# Shaping a minibinder for the molybdopterin synthase sulfur carrier subunit

Target, the molybdopterin synthase sulfur carrier subunit from Ochrophyta: MSIEVKVLLFASAREAAGNISETSISLDEGATTATFRRVMAEKYPGLSSLVLDEDSLTLALNEEYIESEVVLKNGDTIALIPPISGG

Starting binder, 70 residues: MMSLKEKEQQIIQAAIDLKEQIEKEGEKNVSEKTKERGEDLLRALRILKIKLDSPEARKAVKKIKRVLAQ

The predicted pose of the binder on its target:
Amino acid sequence: MSIEVKVLLFASAREAAGNISETSISLDEGATTATFRRVMAEKYPGLSSLVLDEDSLTLALNEEYIESEVVLKNGDTIALIPPISGG
Amino acid sequence: MMSLKEKEQQIIQAAIDLKEQIEKEGEKNVSEKTKERGEDLLRALRILKIKLDSPEARKAVKKIKRVLAQ
């Protein structure tokens, strides 16, 4: 069984994905945020360095920070928020 | 290693820096790239529910919103 996760891409993540601000991916049931990162790196090679760098990339799950590994559910939304430059 | 608090402060500082960039460009002549950064910052602040603890941060966000509304 699979789940569908909506992905919101900000700033350099949007640019690295080919100017895509929103997409969806399918994951197996039981997939975690670590699984999500790996699958995103595989599907969007331009995102690889961003999604695998846990220290610099901020992930928000359903509009909340993710501080630890969590199990994802169908219909979840993950925002990829890299550092954003003001100038 | 950045903590979540440090990541929030980086977003807030980016908004303050963007206000300075807007002032350099001229509020009525803001480039599309600066507007894109403003949109990203406002969306991030909203989604992450970041509190604007300082007058400097609140002034920056107010100016960004004004520029994007014109």
């Amino acid at each position: 069984m699979s789940i569908e996760v909506k992905v919101l891409l900000f700033a350099s993540a949007r640019e690295a994905a080919g100017n895509i601000s929103e997409t969806s991916i399918s994951l197996d049931e039981g997939a975690t945020t670590a699984t999500f990162r790996r699958v995103m790196a595989e599907k969007y090679p331009g995102l690889s360095s961003l999604v695998l760098d846990e220290d610099s990339l901020t992930l928000a799950l359903n509009e909340e920070y993710i501080e630890s590994e969590v199990v994802l559910k169908n219909g979840d939304t993950i925002a990829l928020i890299p550092p954003i430059s003001g100038g | 290693m950045m903590s979540l608090k440090e990541k929030e402060q980086q977003i807030i500082q980016a908004a303050i820096d963007l206000k300075e960039q807007i002032e350099k460009e001229g509020e009525k002549n803001v480039s599309e790239k600066t507007k894109e950064r403003g949109e990203d910052l406002l969306r991030a602040l909203r989604i992450l529910k970041i509190k604007l603890d300082s007058p400097e941060a609140r002034k920056a966000v107010k100016k960004i919103k004004r520029v994007l509304a014109q």

Two binder helices lie against the site. The target offers them a hydrophobic surface formed by F10, Y65, I81 and I84, charged residues including R14, D55, E63 and E67, and a tail running from S85 to G87. Below, target residues are always labelled as such, and all others belong to the binder.

All structures and outcomes here are computed, and none has been confirmed by experiment. Each variant is compared with its parent, the best design so far, and its substitutions carry forward only where stated.

## 1. L4R

Q: L4, in the first helix, rests against target Y65 and E67. Is the L4R variant a stronger or weaker binder than the starting design?

A: Much stronger, by prediction, and it becomes the parent. R4 keeps the contact with target Y65, while A44 gains target I81 and K49 hydrogen-bonds to the backbone of target E63. Arginine's flat, charged tip may suit an aromatic ring in acidic surroundings.

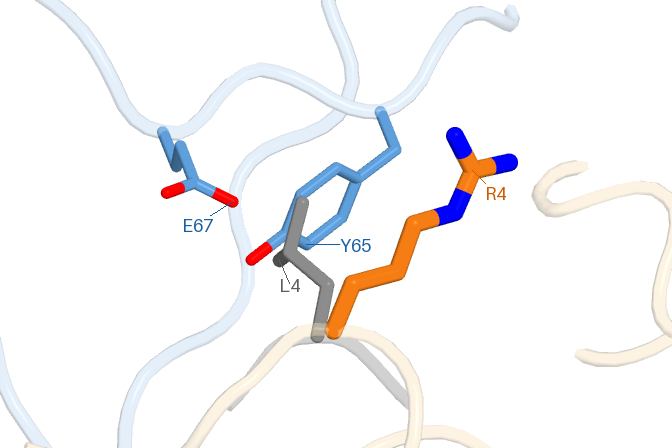
L4R beside target Y65 and E67, with the old side chain gray, the new one orange and target residues blue. Dashes in these pictures mark polar contacts in a single prediction; the description keeps to bonds found in a majority of the models.

## 2. A14T+E36W

Q: A14 grazes target I84, S85 and G86. E36, in the second helix, forms a salt bridge with target R14 near target E15. Is A14T+E36W likely to make the binder stickier?

A: No, likely far less sticky. No reliable bound arrangement emerges. Added bulk or removal of the salt bridge could be responsible.

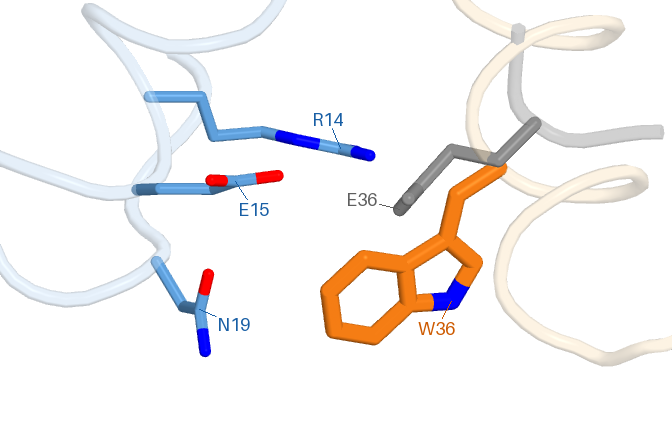
E36W with target R14, E15 and N19.

## 3. L41H

Q: L41, in the second helix, lies against target I84. Should I prioritize L41H when choosing which binders to make?

A: No, deprioritize it; predicted binding falls sharply. The binder can no longer be placed with confidence. A polar ring is probably a poor partner for the target's oily isoleucine.

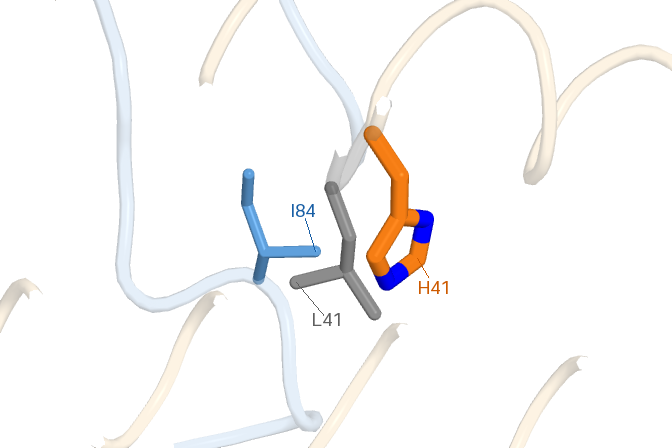
L41H with target I84.

## 4. R37M+I47R

Q: Along the second helix, R37 touches target S85, and I47 touches target F10 and E63. True or false: R37M+I47R would outperform the parent.

A: False, it is predicted to underperform by a wide margin, and its position on the target is uncertain. A charge against target F10 is a plausible cause, though neither substitution is tested alone.

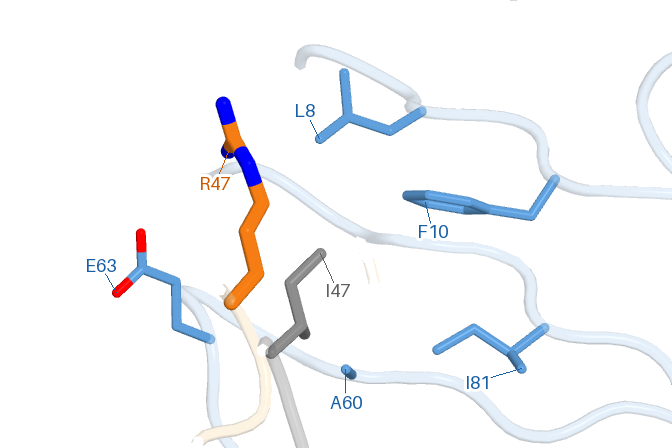
I47R among target L8, F10, A60, E63 and I81.

## 5. I11L+R37N

Q: I11, in the first helix, has no consistent target contact, and R37 leans on target S85. Is I11L+R37N stronger or weaker than the parent?

A: Stronger, as modelled, so both substitutions join L4R in the parent. L11 reaches target I84, and N37 hydrogen-bonds to the backbone of target S85. The benefit could come from hydrophobic packing, a polar hold on the tail, or both.

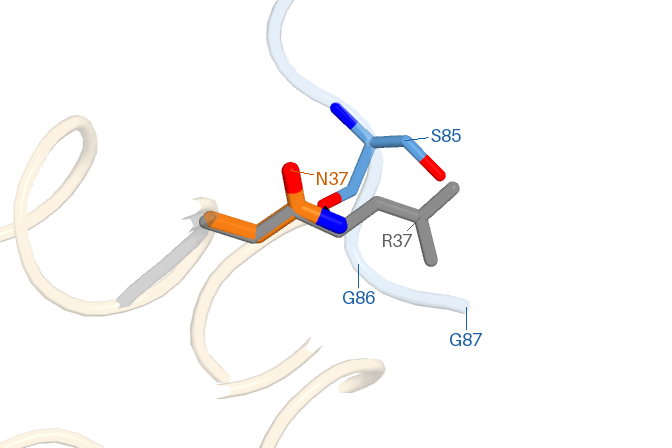
R37N beside target S85, G86 and G87.

## 6. E36L+D40E

Q: E36 and D40 both form salt bridges with target R14. D40 also touches target I84 and hydrogen-bonds to the backbone of target A11. Is E36L+D40E likely to be stickier?

A: No, likely much less sticky. E40 keeps both polar interactions but loses the packing on target A11 and I84, and L36 hardly reaches target R14. That arginine may prefer two acidic partners.

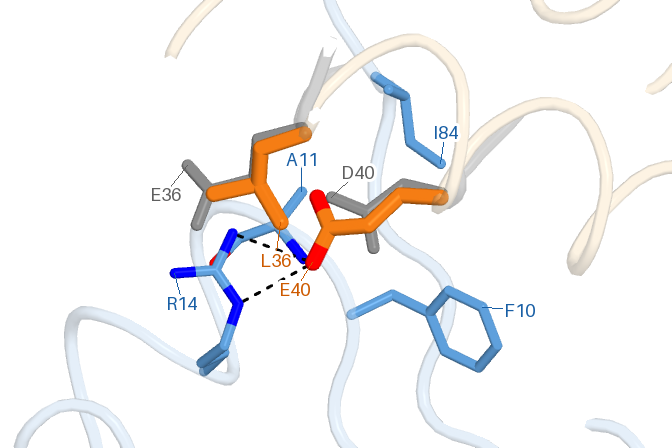
E36L+D40E with target F10, A11, R14 and I84.

## 7. K7L+E36D

Q: K7, in the first helix, touches target S56 and hydrogen-bonds to the backbone of target D55 and L57. E36 pairs with target R14. Should I prioritize K7L+E36D?

A: No, expected binding drops steeply. L7 lies against target T58 and Y65, D36 only brushes target R14, and D40 and L41 lose target I84. Leucine's side chain cannot donate hydrogen bonds and aspartate has less reach, so both may contribute.

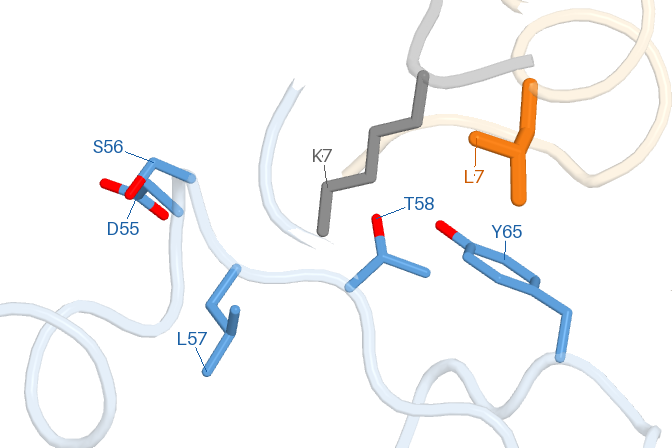
K7L with target D55, S56, L57, T58 and Y65.

## 8. R4D

Q: R4 sits against target Y65. True or false: R4D would outperform the parent in binding the target.

A: False, it is predicted to do far worse. D4 still touches target Y65 but puts a negative charge near target E67, probably adding repulsion to the cost of losing arginine.

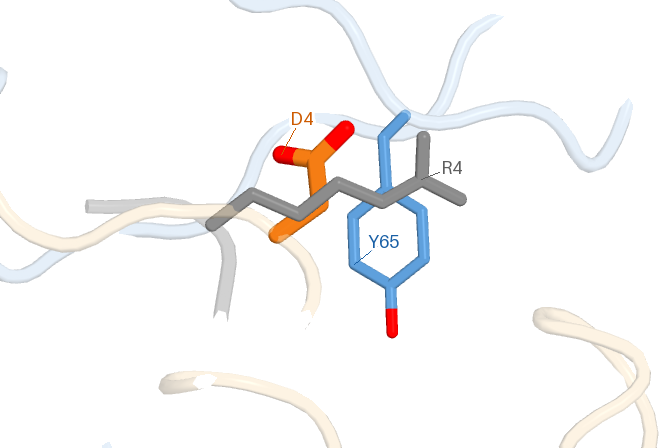
R4D with target Y65.

## 9. D17S

Q: D17, in the first helix, contacts target G86. Is the D17S variant stronger or weaker than the parent?

A: Weaker, by prediction. S17 still touches target G86, and farther away K7 loses its hydrogen bond to target D55. The contacts offer no clear explanation.

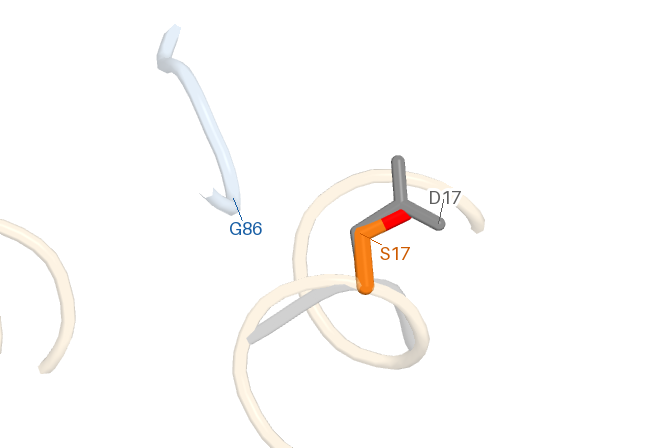
D17S with target G86.

## 10. R4V+A14H

Q: R4 contacts target Y65, while A14 skims target I84, S85 and G86. Is R4V+A14H likely to make the binder stickier?

A: No, likely far less sticky. V4 touches target Y65 and E67, and H14 hydrogen-bonds to the backbone of target I84. However, L11 loses target I84 and D17 loses target G86. Histidine may displace its neighbours, but the missing arginine could also explain the decline.

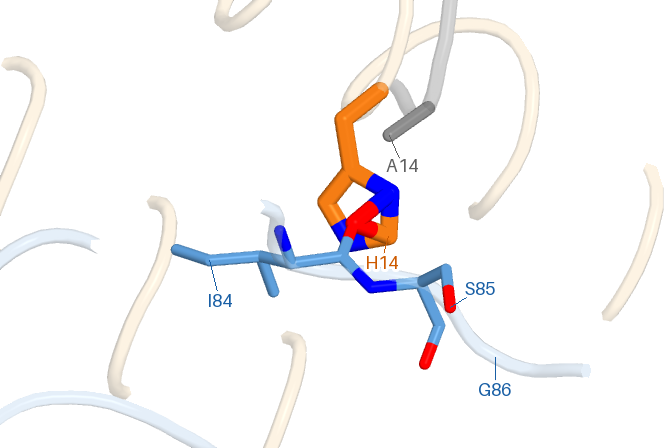
A14H beside target I84, S85 and G86.

## 11. D17Y+K49H

Q: D17 meets target G86, and K49, in a loop, hydrogen-bonds to the backbone of target E63. Does D17Y+K49H deserve priority?

A: No, computed binding falls a long way. Y17 scarcely meets target S85, H49 touches target E63 without the hydrogen bond, and L18 loses a backbone hydrogen bond to target G86. These losses seem to outweigh a new salt bridge from R4 to target E67.

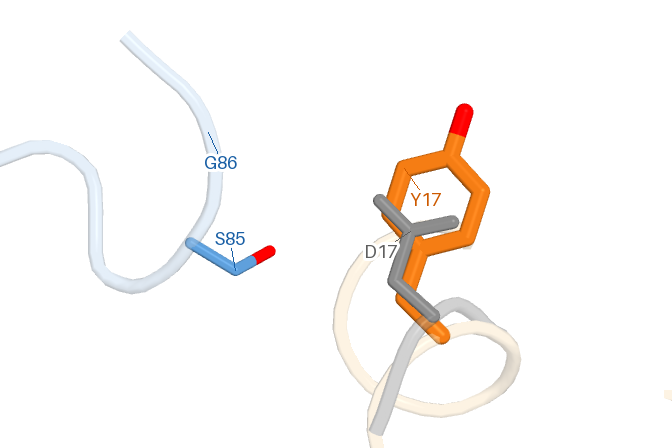
D17Y with target S85 and G86.

## 12. S3V+R4I

Q: S3, in the opening loop, has no regular target partner, and R4 rests on target Y65. True or false: S3V+R4I would outperform the parent.

A: False, it is expected to trail far behind. V3 also finds no partner. I4 touches target Y65 and E67, as the original leucine did, and K49 loses its hydrogen bond to target E63. A hydrophobic residue here appears to undo arginine's benefit.

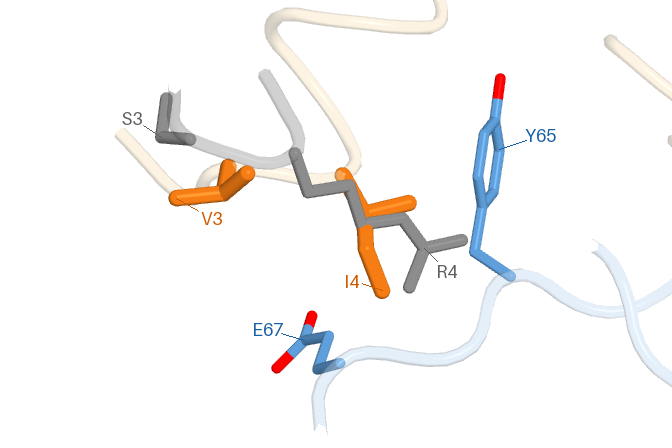
S3V+R4I with target Y65 and E67.

## 13. R4K

Q: R4K keeps a positive charge at the position touching target Y65. Is this variant stronger or weaker than the parent?

A: Much weaker, as modelled. K4 makes no lasting target contact. Charge alone therefore seems insufficient, which supports a role for arginine's broad guanidinium group against the tyrosine.

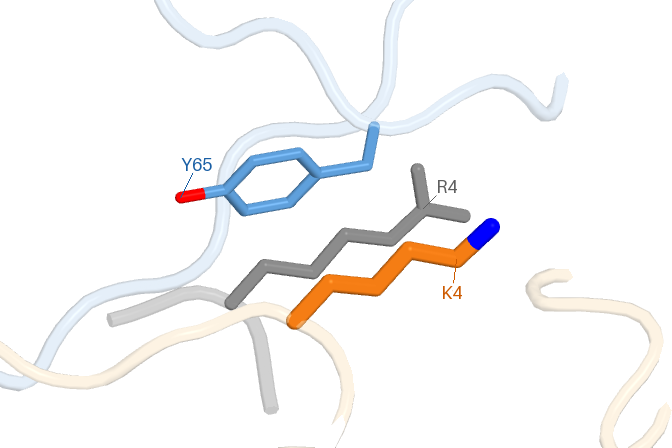
R4K with target Y65.

## 14. E36D+N37Y

Q: E36 pairs with target R14, and N37 hydrogen-bonds to the backbone of target S85. Is E36D+N37Y likely to be stickier?

A: No, likely much less sticky. D36 falls almost out of reach of target R14. Y37 touches target I84 and S85 and bonds to the former's backbone, while D17 and L18 lose interactions with target G86. The acid may be too short, and the ring may shift the tail.

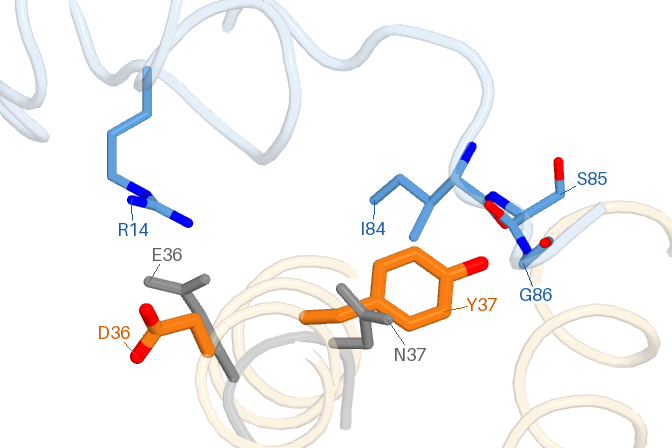
E36D+N37Y with target R14, I84, S85 and G86.

## 15. E36G

Q: E36 lies near both an opposite charge, target R14, and a like charge, target E15. Should I prioritize E36G?

A: No, deprioritize it; predicted binding falls heavily. G36 has no stable target contact. This single substitution suggests that the salt bridge is worth more than any relief from repulsion, although glycine may also destabilize the helix.

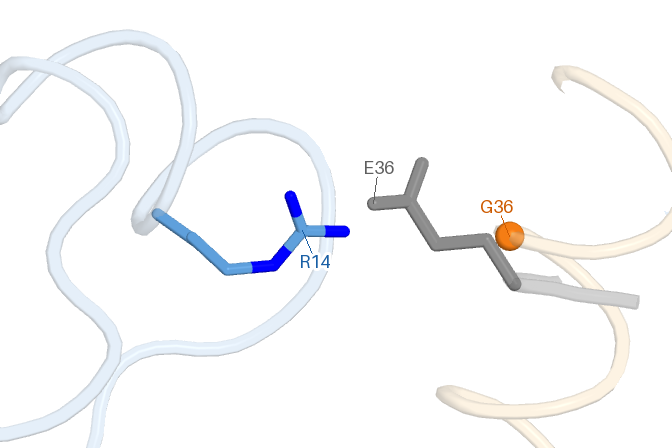
E36G with target R14.

## 16. K33R+A44L

Q: In the second helix, K33 forms a salt bridge with target E15, and A44 nestles against target F10 and I81. True or false: K33R+A44L would outperform the parent.

A: False, it is predicted to underperform badly. R33 loses the salt bridge, and L44 keeps alanine's partners. E36 also loses its bridge to target R14. Lost charge pairing, crowding or both could be at work.

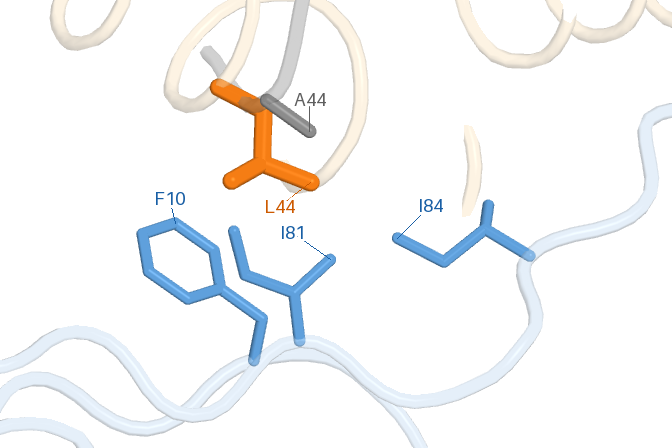
A44L with target F10, I81 and I84.

## 17. A14G+L41V

Q: A14 lightly touches the target's tail, and L41 presses on target I84. Is A14G+L41V stronger or weaker than the parent?

A: Weaker, by prediction. G14 remains at the fringe of the tail and V41 retains target I84, but D40 loses that residue and D17 loses target G86. Both new residues are smaller and less suited to a helix, which may loosen the fit.

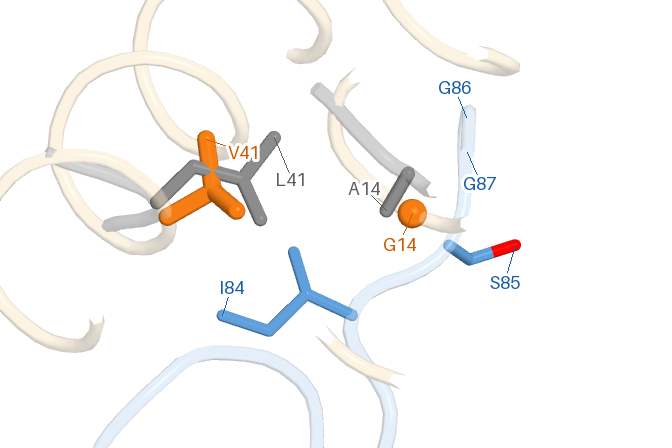
A14G+L41V with target I84, S85, G86 and G87.

## 18. A44L

Q: The methyl group of A44 meets target F10 and I81. Is A44L alone likely to make the binder stickier?

A: No, likely far less sticky, even with K33 in place. L44 keeps both partners, but L11 loses target I84 and L18 loses its backbone bond to target G86. The larger side chain probably pushes the surfaces out of alignment.

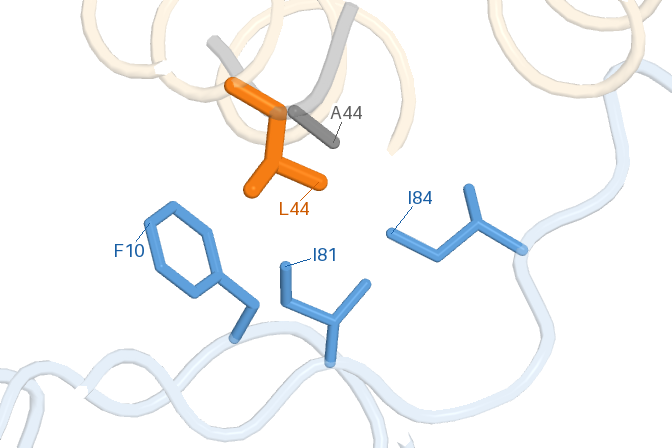
A44L beside target F10, I81 and I84.

## 19. M1R+E8F

Q: M1, at the binder's tip, grazes target D55, and E8, in the first helix, has no consistent contact in the parent. Should I prioritize M1R+E8F?

A: Yes, prioritize it; predicted binding rises, and both substitutions are kept. R1 forms a salt bridge with target E54, F8 lies against target Y65, and L11 gains target I81. Charge pairing, aromatic packing or both may explain the gain. K7 loses its bond to target D55, so that bond appears dispensable.

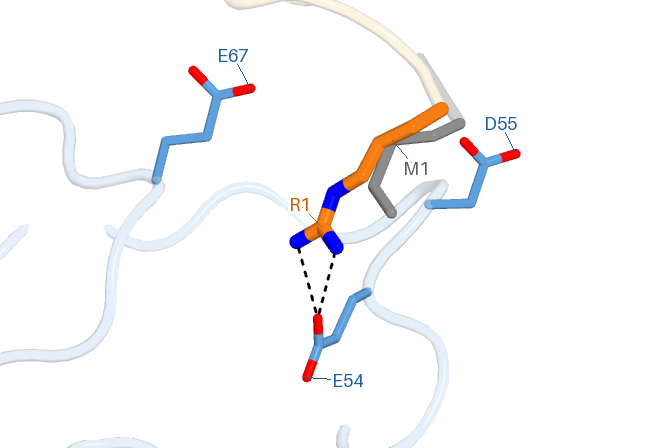
M1R with target E54, D55 and E67.

## What this target wants from a binder

The best design overall carries M1R+L4R+E8F+I11L+R37N and is predicted to bind far better than the start.

Its sequence: RMSRKEKFQQLIQAAIDLKEQIEKEGEKNVSEKTKENGEDLLRALRILKIKLDSPEARKAVKKIKRVLAQ

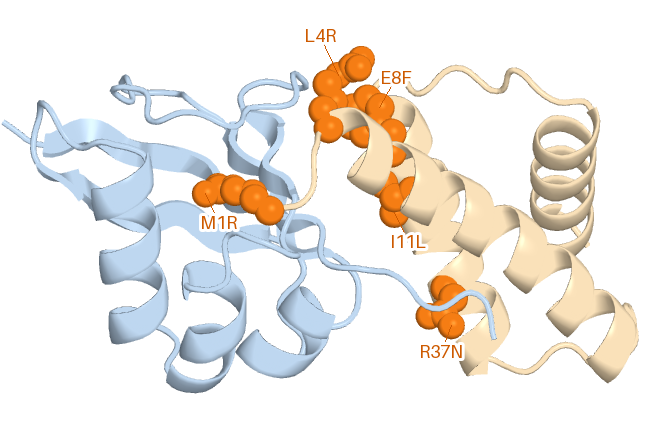
The whole final complex, with the target pale blue, the binder pale orange and side chains that differ from the start as orange spheres.

At the centre, the predictions favor closely fitted hydrophobic side chains: L11 and L41 on target I84, a small A44 against target F10 and I81, and I47 and L48 alongside. Beside target Y65 they favor arginine at position 4 over every alternative tried.

Around this core, they favor hydrogen bonds to the target's backbone from K7, N37, D40, K49 and the backbone of L18, with aspartate retained at 17. Near target R14 they favor the acids E36 and D40, although only D40 shows that salt bridge in the final complex. R1 with F8, and L11 with N37, are supported only as pairs.

The predictions argue against histidine at 41, leucine's bulk at 44, shortening or removing the acid at 36, and replacing R4, even with lysine. Variants with large rings at 14, 17 or 37, beside the target's tail, also fare poorly, though each carries a second substitution.